# Nanobody variants against a CdiI C-terminal domain-containing protein

The target was a CdiI C-terminal domain-containing protein from Actinomycetes, or possibly one domain of it.

Target sequence: MTFLVVVEGDAGGWGIDRDALTDEIRSRWADVVIDPAHRSAVRSLIWEVESANGSGEAYLHVHEDGTCLYIDLWVEDAIWLATVFRRLTPRDIELVFCDEGYAFDVRLQAGTAEEDLTDLVNAAG

Starting nanobody, numbered sequentially along the chain: QLQLVESGGGLVQAGGSMRLSCAASRNLRPFSVGWHRQAPGKQRELVAKIYGGGTDYADSVKGRFTISRDNTKNTVYLQMNSLKVEDTAVYYCAAETVSGLFYYWGQGTQVTVSS

Predicted complex (target, then binder):
Amino acid sequence: MTFLVVVEGDAGGWGIDRDALTDEIRSRWADVVIDPAHRSAVRSLIWEVESANGSGEAYLHVHEDGTCLYIDLWVEDAIWLATVFRRLTPRDIELVFCDEGYAFDVRLQAGTAEEDLTDLVNAAG
Amino acid sequence: QLQLVESGGGLVQAGGSMRLSCAASRNLRPFSVGWHRQAPGKQRELVAKIYGGGTDYADSVKGRFTISRDNTKNTVYLQMNSLKVEDTAVYYCAAETVSGLFYYWGQGTQVTVSS
């Protein structure tokens, strides 16, 4: 299942700080690989992750201004990354955590804890 | 699920203009959104596509049609100028995820260009 963190409504020109997000990802997982084939296309940055739950990847939407994150990781890892994205996003910008098929979607409010998001995903599940 | 509803079609004289709207039930940021058209007896063809800050157009409409998106209204538009009789078709809005696993279609809106 592919998860998404996406801005709802007007972003006002805001997009995620890619360096800050990279720092958080590297602080959580050792040996994160960034796809060098996309080095010149900052907007399509790809993180390859090896976690205790398995391997996967996350990436920013091509041609989005850092307002849509795709997460192809195990659900526990995706939830953590969603809370990181929320922390790096201004409080007045609305975020939604959802799956690619819109089987569920939840508002990702400032300060949402991993436990709360886990409960919402499990209830949708 | 994502629902798409087209509006704005109708009858127009050649050389005229028309704007189509595609209203979505959900946020379109995750999607590449496009307008397709199907003339009688022909296969459906892509006309215009918008994704993030980028757009693509079929050669037959480049310079005459403009696709745009309003993320606050979950709506995609197709502005059609300098219309020709060969633009006559049913126009469909479609949305596709980056993975290509999900593809949603509207029901279509008829555009008829009279000479």

All structures and effects on binding were computed, not measured.

## 1. Position 29

Lysine in place of Arg29, in the nanobody's CDR1, weakened predicted binding. The arginine had lain against target Val6 and Val7 and hydrogen-bonded to the backbone of Val7 and Gly9. Lysine touched Val6 and Glu64 and kept only the bond to Val7, while framework Thr72 left target Asp10. Arginine's broad guanidinium group probably spanned the two backbone sites better than a single amine could. The starting design remained the template.

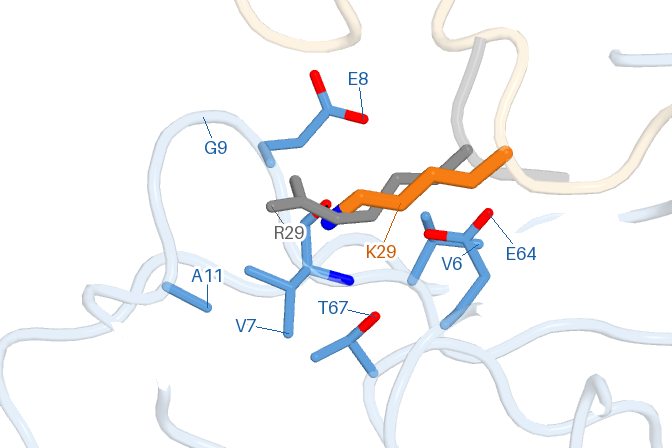
Lysine (orange) in place of Arg29 (gray), with target residues including Val6, Val7, Gly9 and Glu64 in blue. Each close-up shows one of several predicted models, with close polar atoms joined by dashes; the description keeps to bonds found in a majority of the models.

## 2. Positions 51, 97 and 101

With threonine in place of Tyr51 in CDR2, plus glutamate in place of Thr97 and asparagine in place of Leu101 in CDR3, predicted binding was far weaker. The mutant could not be placed reliably. In the template, Tyr51 rested on target His63, Thr97 hydrogen-bonded to target Glu100, and Leu101 had no consistent partner. A new carboxylate beside Glu100 may have been repelled, though that swap was never tested alone.

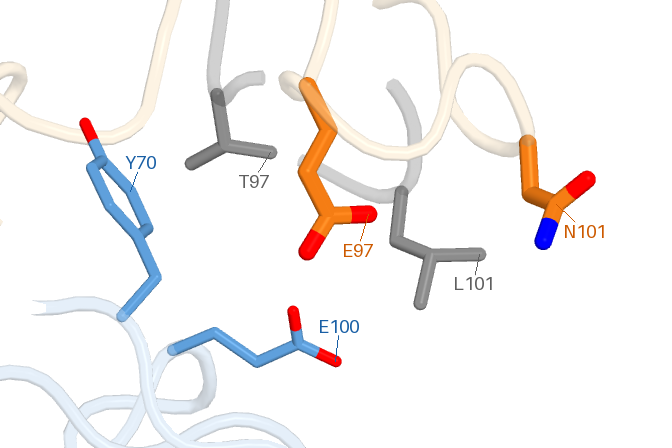
Glutamate in place of Thr97 and asparagine in place of Leu101, with target Tyr70 and Glu100.

## 3. Positions 27, 30 and 51

Phenylalanine in place of both Asn27 and Pro30, with serine in place of Tyr51, made predicted binding much weaker. No trustworthy complex emerged. Asn27 had hydrogen-bonded to target Val7, Glu8 and Tyr102, while Pro30 nestled against target Leu4, Val6 and Cys68. Two new rings might have distorted this closely engaged part of CDR1, but the CDR2 swap could also have contributed.

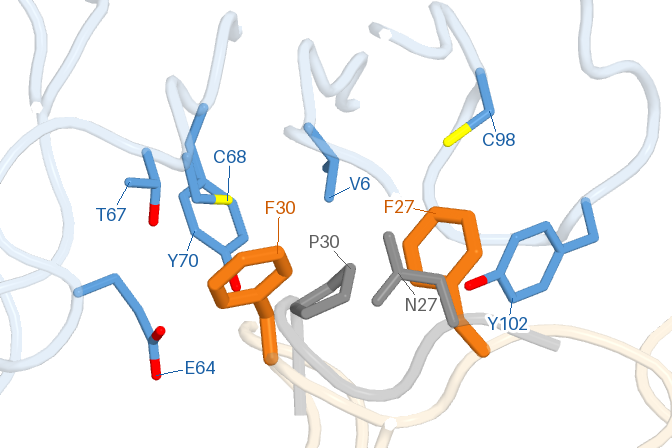
Phenylalanine in place of Asn27 and Pro30, with target Val6, Cys68, Tyr70 and Tyr102.

## 4. Position 102

Tyrosine in place of the nanobody's Phe102 left predicted binding about the same. Either CDR3 ring lay against target Glu100 and Gly101, and the added hydroxyl found no hydrogen-bond partner on the target. The template kept phenylalanine.

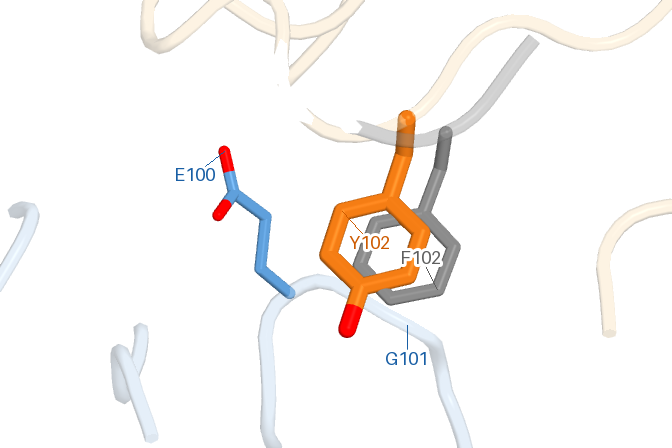
Tyrosine in place of nanobody Phe102, with target Glu100 and Gly101.

## 5. Position 30

Tryptophan in place of Pro30 gave weaker predicted binding. The indole retained target Leu4 and Val6, reached Tyr70, Cys98 and Tyr102, and hydrogen-bonded to the Glu100 backbone. However, proline's backbone bonds to target His61 and Tyr70 disappeared, as did the packing of nanobody Arg29 against target Val6 and Val7. The compact proline, which was retained, probably held the loop in a shape worth more than the extra surface.

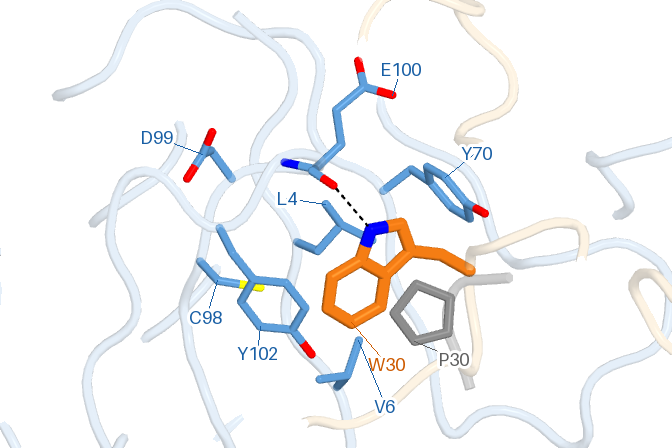
Tryptophan in place of Pro30, with target Leu4, Val6, Tyr70, Cys98, Glu100 and Tyr102.

## 6. Positions 26, 51 and 53

This mutant carried asparagine in place of Arg26, arginine in place of Tyr51 and tyrosine in place of Gly53, and its predicted binding was essentially unchanged. In CDR1, Asn26 stayed against target Tyr102 and replaced a salt bridge to target Asp105 with a hydrogen bond. In CDR2, Arg51 still touched target His63, and Tyr53 preserved the backbone bond to it. Keeping the same partners may explain the tolerance. None of the swaps was adopted.

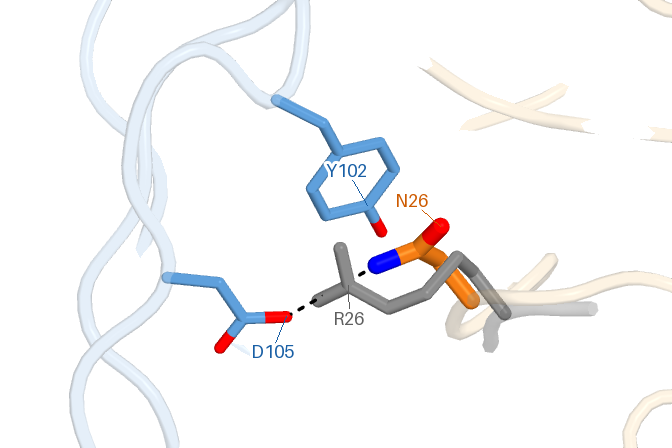
Asparagine in place of Arg26, with target Tyr102 and Asp105.

## 7. Positions 27, 51 and 53

Tryptophan in place of Asn27, aspartate in place of Tyr51 and threonine in place of Gly53 together strengthened predicted binding. Trp27 gave up the bond to target Val7 but kept those to Glu8 and Tyr102, and spread across Val96, Tyr102 and Asp105. Asp51 still met target His63, Thr53 only grazed it, and nanobody Ser99 lost its backbone bond to target Glu100. The indole, offering both a broad face and a hydrogen-bond donor, was a plausible contributor, although its effect was not isolated. All three swaps entered the template.

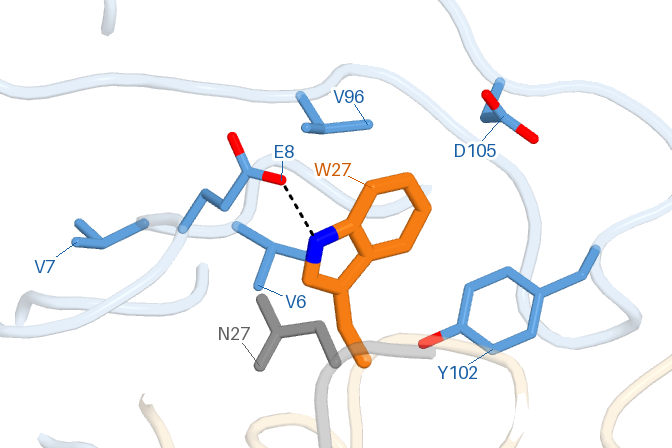
Tryptophan in place of Asn27, with target Glu8, Val96, Tyr102 and Asp105.

## 8. Position 97

With serine in place of Thr97, predicted binding was stronger. Both residues sat against target Glu100, so the local contact did not explain the gain. Elsewhere, nanobody Asp51 reached target His61, and the backbones of Gly52 and Thr53 bonded to target Glu64 and His63, respectively. Meanwhile, Arg29 lost a salt bridge to target Glu64, and Gln1 a backbone bond to target Tyr102. Removing a methyl group may have let the loops settle differently. Ser97 was carried forward.

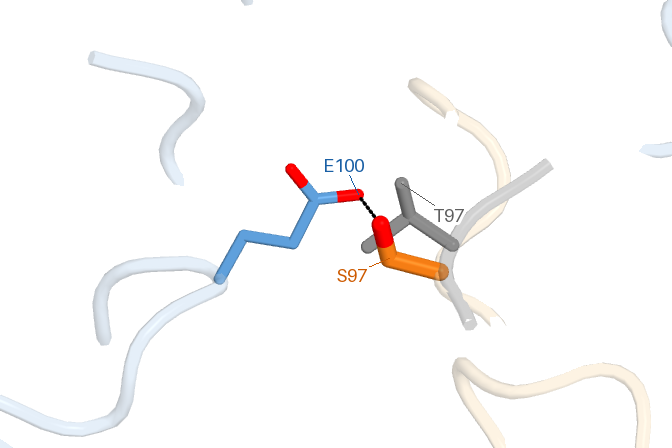
Serine in place of Thr97, with target Glu100.

## 9. Positions 26, 27 and 54

Combining tryptophan in place of Arg26, phenylalanine in place of Trp27 and isoleucine in place of Gly54 left predicted binding far weaker. Trp26 could not form the salt bridge to target Asp105. Phe27 kept target Val96 and the backbone bond to Tyr102, but covered less surface and lost the hydrogen bond to Glu8. In CDR2, Ile54 leaned on target His63, while Asp51 left target His61. Changes in either loop could have been responsible.

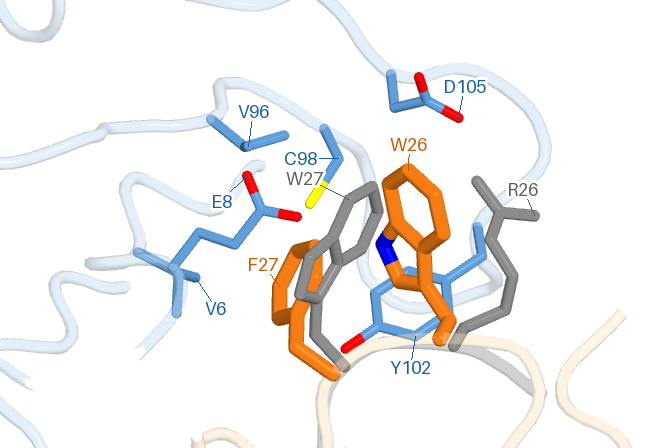
Tryptophan in place of Arg26 and phenylalanine in place of Trp27, with target Glu8, Val96, Tyr102 and Asp105.

## 10. Position 51

Phenylalanine in place of Asp51 produced stronger predicted binding. Aspartate had touched target His61 and His63, whereas the ring lay against His61 and Glu64. Nanobody Gln1 also recovered its backbone bond to target Tyr102. An aromatic face probably suited the histidine, and removing a negative charge near Glu64 may have helped too. This mutant became the template.

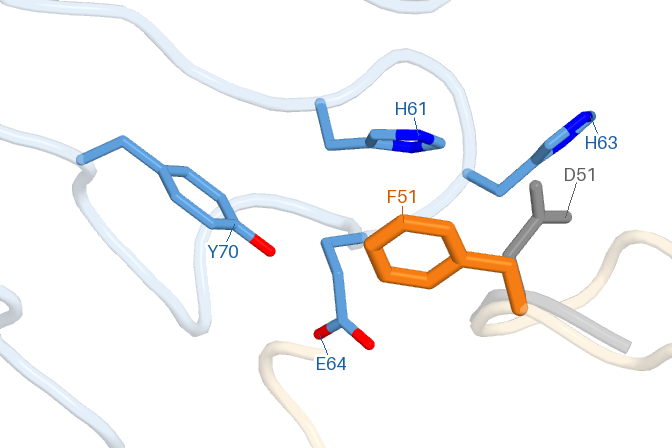
Phenylalanine in place of Asp51, with target His61, His63, Glu64 and Tyr70.

## 11. Positions 31, 99 and 102

Tryptophan in place of Phe31, threonine in place of Ser99 and isoleucine in place of Phe102 greatly weakened predicted binding. Trp31 kept its CDR1 contact with target Tyr102 and added a hydrogen bond, but CDR3 loosened. Ser99 had bonded to target Glu100 through both backbone and side chain, whereas threonine scarcely reached it. Ile102 lost target Gly101, and nanobody Val98 lost its backbone bond to Glu100. Disruption around that glutamate seemed the likeliest cause.

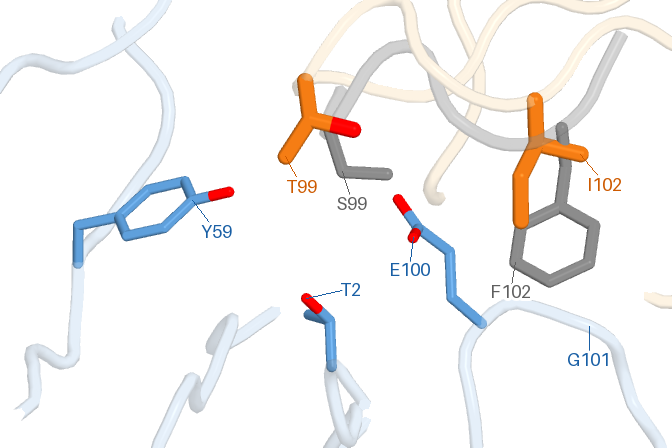
Threonine in place of Ser99 and isoleucine in place of Phe102, with target Tyr59, Glu100 and Gly101.

## 12. Positions 26, 52 and 98

For asparagine in place of Arg26, serine in place of Gly52 and arginine in place of Val98, predicted binding was much weaker. The modelled complex was too uncertain to interpret. Val98 had fitted against target Tyr59, His61 and Tyr70, an aromatic patch that might poorly accommodate a long, charged side chain. Asn26 had been tolerated in mutant 6, but the loss of Gly52, beside target His63 and Glu64, remained another possible cause.

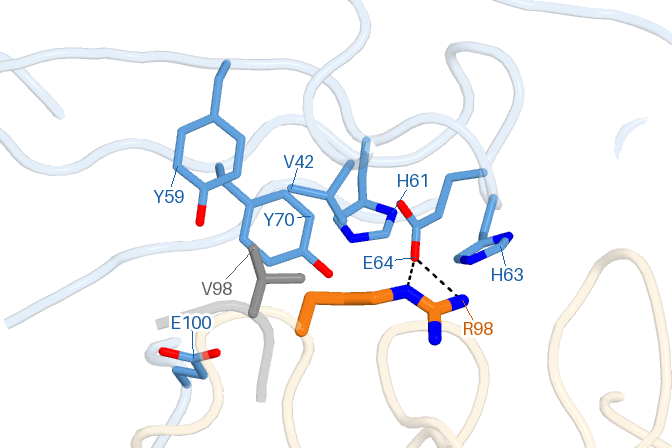
Arginine in place of Val98, with target Tyr59, His61, Tyr70 and Glu100.

## 13. Positions 27, 29 and 51

Glutamine in place of Trp27, serine in place of Arg29 and threonine in place of Phe51 gave far weaker predicted binding, and the nanobody shifted on the target. Gln27 no longer covered target Val96, Tyr102 or Asp105. In this template, Arg29 hydrogen-bonded to target Val7, Gly9 and Thr67 and formed a salt bridge with Glu64; serine did none of this. Thr51 lost the packing against target His61 and Glu64. Shrinking three large side chains together presumably removed too much support.

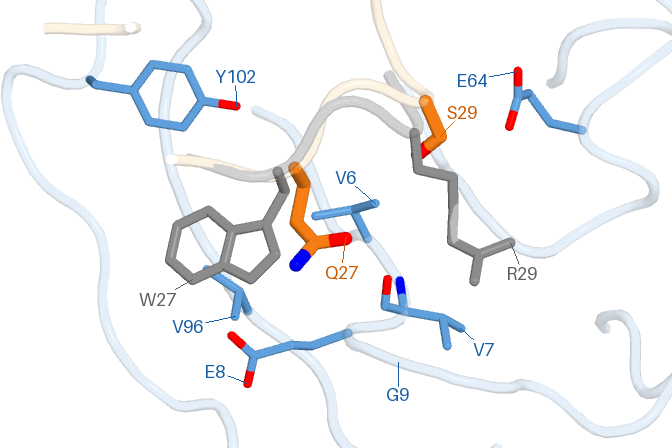
Glutamine in place of Trp27 and serine in place of Arg29, with target Val6, Glu8, Glu64 and Tyr102.

## 14. Position 54

With aspartate in place of Gly54, predicted binding became weaker. Aspartate rested on target His63, which glycine had only brushed, and nanobody Phe51 gained target Val42 and Val62, although Arg29 stopped packing against target Val7. These contacts did not readily explain the decline. CDR2 may have needed glycine's backbone freedom, and the template kept it.

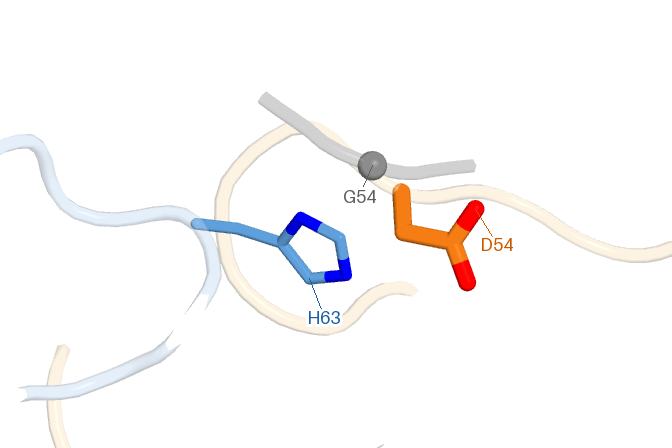
Aspartate in place of Gly54, with target His63.

## 15. Positions 29, 31 and 54

A mutant with lysine in place of Arg29, histidine in place of Phe31 and isoleucine in place of Gly54 showed much weaker predicted binding. Lys29 lacked the bond to target Gly9 and the salt bridge to Glu64. His31 added a hydrogen bond to target Tyr102 and Ile54 met target His63, but nanobody Gln1 lost its backbone bonds to the target. The result agreed with the single swaps at positions 29 and 54, leaving histidine's share unknown.

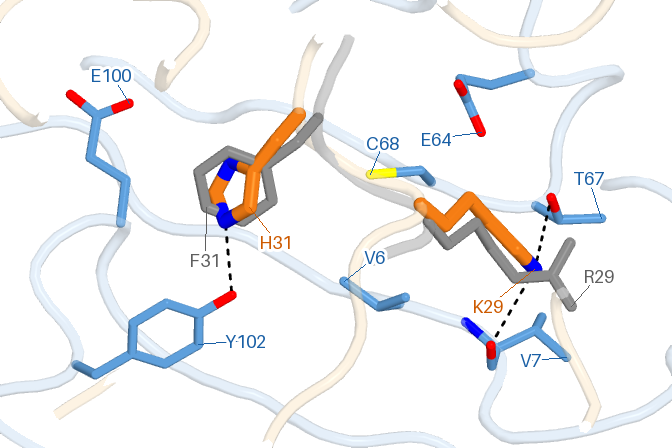
Lysine in place of Arg29 and histidine in place of Phe31, with target Val6, Val7, Glu64, Thr67 and Tyr102.

## 16. Position 52

Leucine in place of Gly52 sharply weakened predicted binding. Glycine had made only glancing contact with target His63 and Glu64. Leucine formed a backbone bond with the former and pressed against the latter, but neighbouring Phe51 came off target His61. A bulky side chain here probably reshaped CDR2 at a cost the new contacts could not repay.

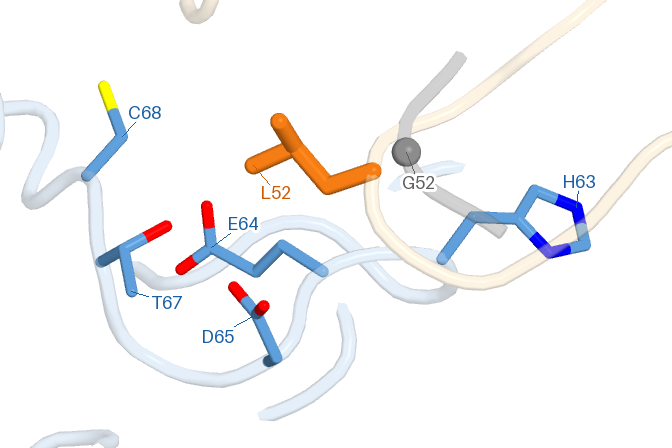
Leucine in place of Gly52, with target His63, Glu64, Asp65 and Thr67.

## 17. Position 97

Alanine in place of Ser97 made no appreciable difference to predicted binding. It touched target Glu100 as serine had, suggesting that small size mattered more here than the hydroxyl. Serine stayed in the template.

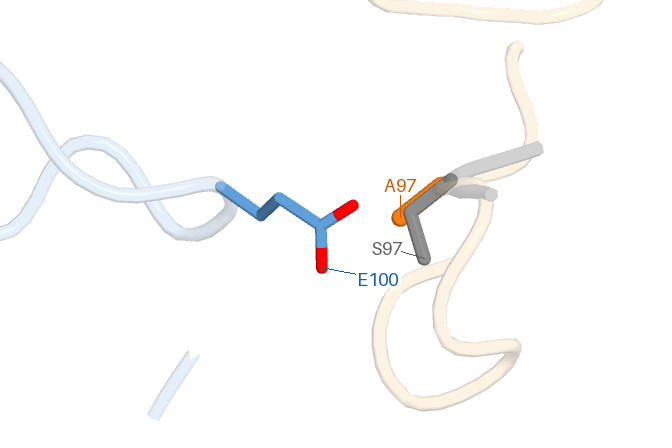
Alanine in place of Ser97, with target Glu100.

## 18. Position 26

With leucine in place of Arg26, predicted binding held roughly steady. Leucine preserved the packing against target Tyr102, while the salt bridge to target Asp105 vanished along with nanobody Gln1's backbone bonds to target Gly101 and Tyr102. Those polar contacts therefore appeared dispensable. The swap was not kept.

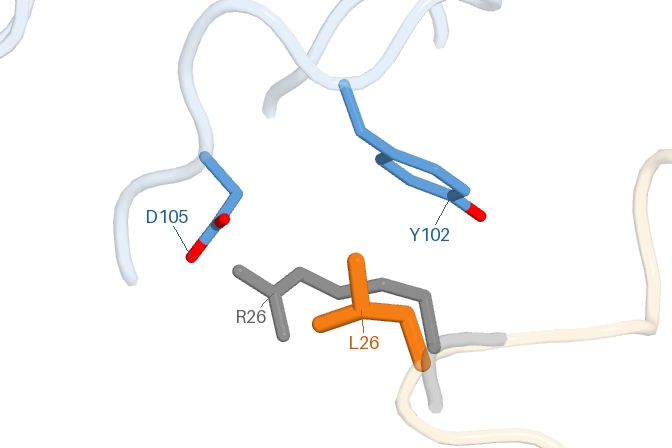
Leucine in place of Arg26, with target Tyr102 and Asp105.

## The best design and what the predictions favored

Mutant 10 was the best overall, with far stronger predicted binding than the start. It carried tryptophan in place of Asn27, phenylalanine in place of Tyr51, threonine in place of Gly53 and serine in place of Thr97.

Final sequence: QLQLVESGGGLVQAGGSMRLSCAASRWLRPFSVGWHRQAPGKQRELVAKIFGTGTDYADSVKGRFTISRDNTKNTVYLQMNSLKVEDTAVYYCAAESVSGLFYYWGQGTQVTVSS

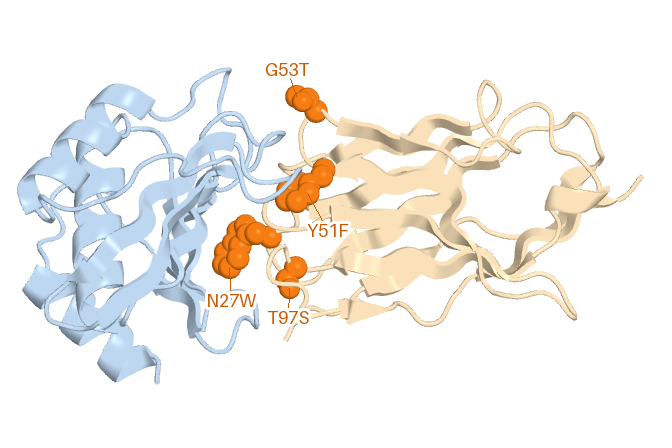
The whole final complex, with the target pale blue, the nanobody pale orange and the side chains that differ from the start as orange spheres.

In CDR1, the predictions favored tryptophan at 27 across target Glu8, Val96 and Tyr102, arginine at 29 bonding to the target backbone at Val7 and Gly9, and proline at 30 against target Leu4, Val6 and Cys68. Phe31 and residue 26 both lay against target Tyr102, and 26 did not need a charge.

In CDR2, they favored phenylalanine over aspartate at 51, beside target His61 and Glu64, with glycines at 52 and 54. In CDR3, the preferred arrangement was serine or alanine at 97, valine at 98 against the target's aromatic patch, serine at 99 bonding to target Glu100, and an aromatic ring at 102.

The single swaps argued against lysine at 29, tryptophan at 30, leucine at 52 and aspartate at 54, even where they added contacts. Less directly, the combined swaps argued against shrinking Trp27, putting charges at 97 or 98, or disturbing the hydrogen bonds to target Glu100.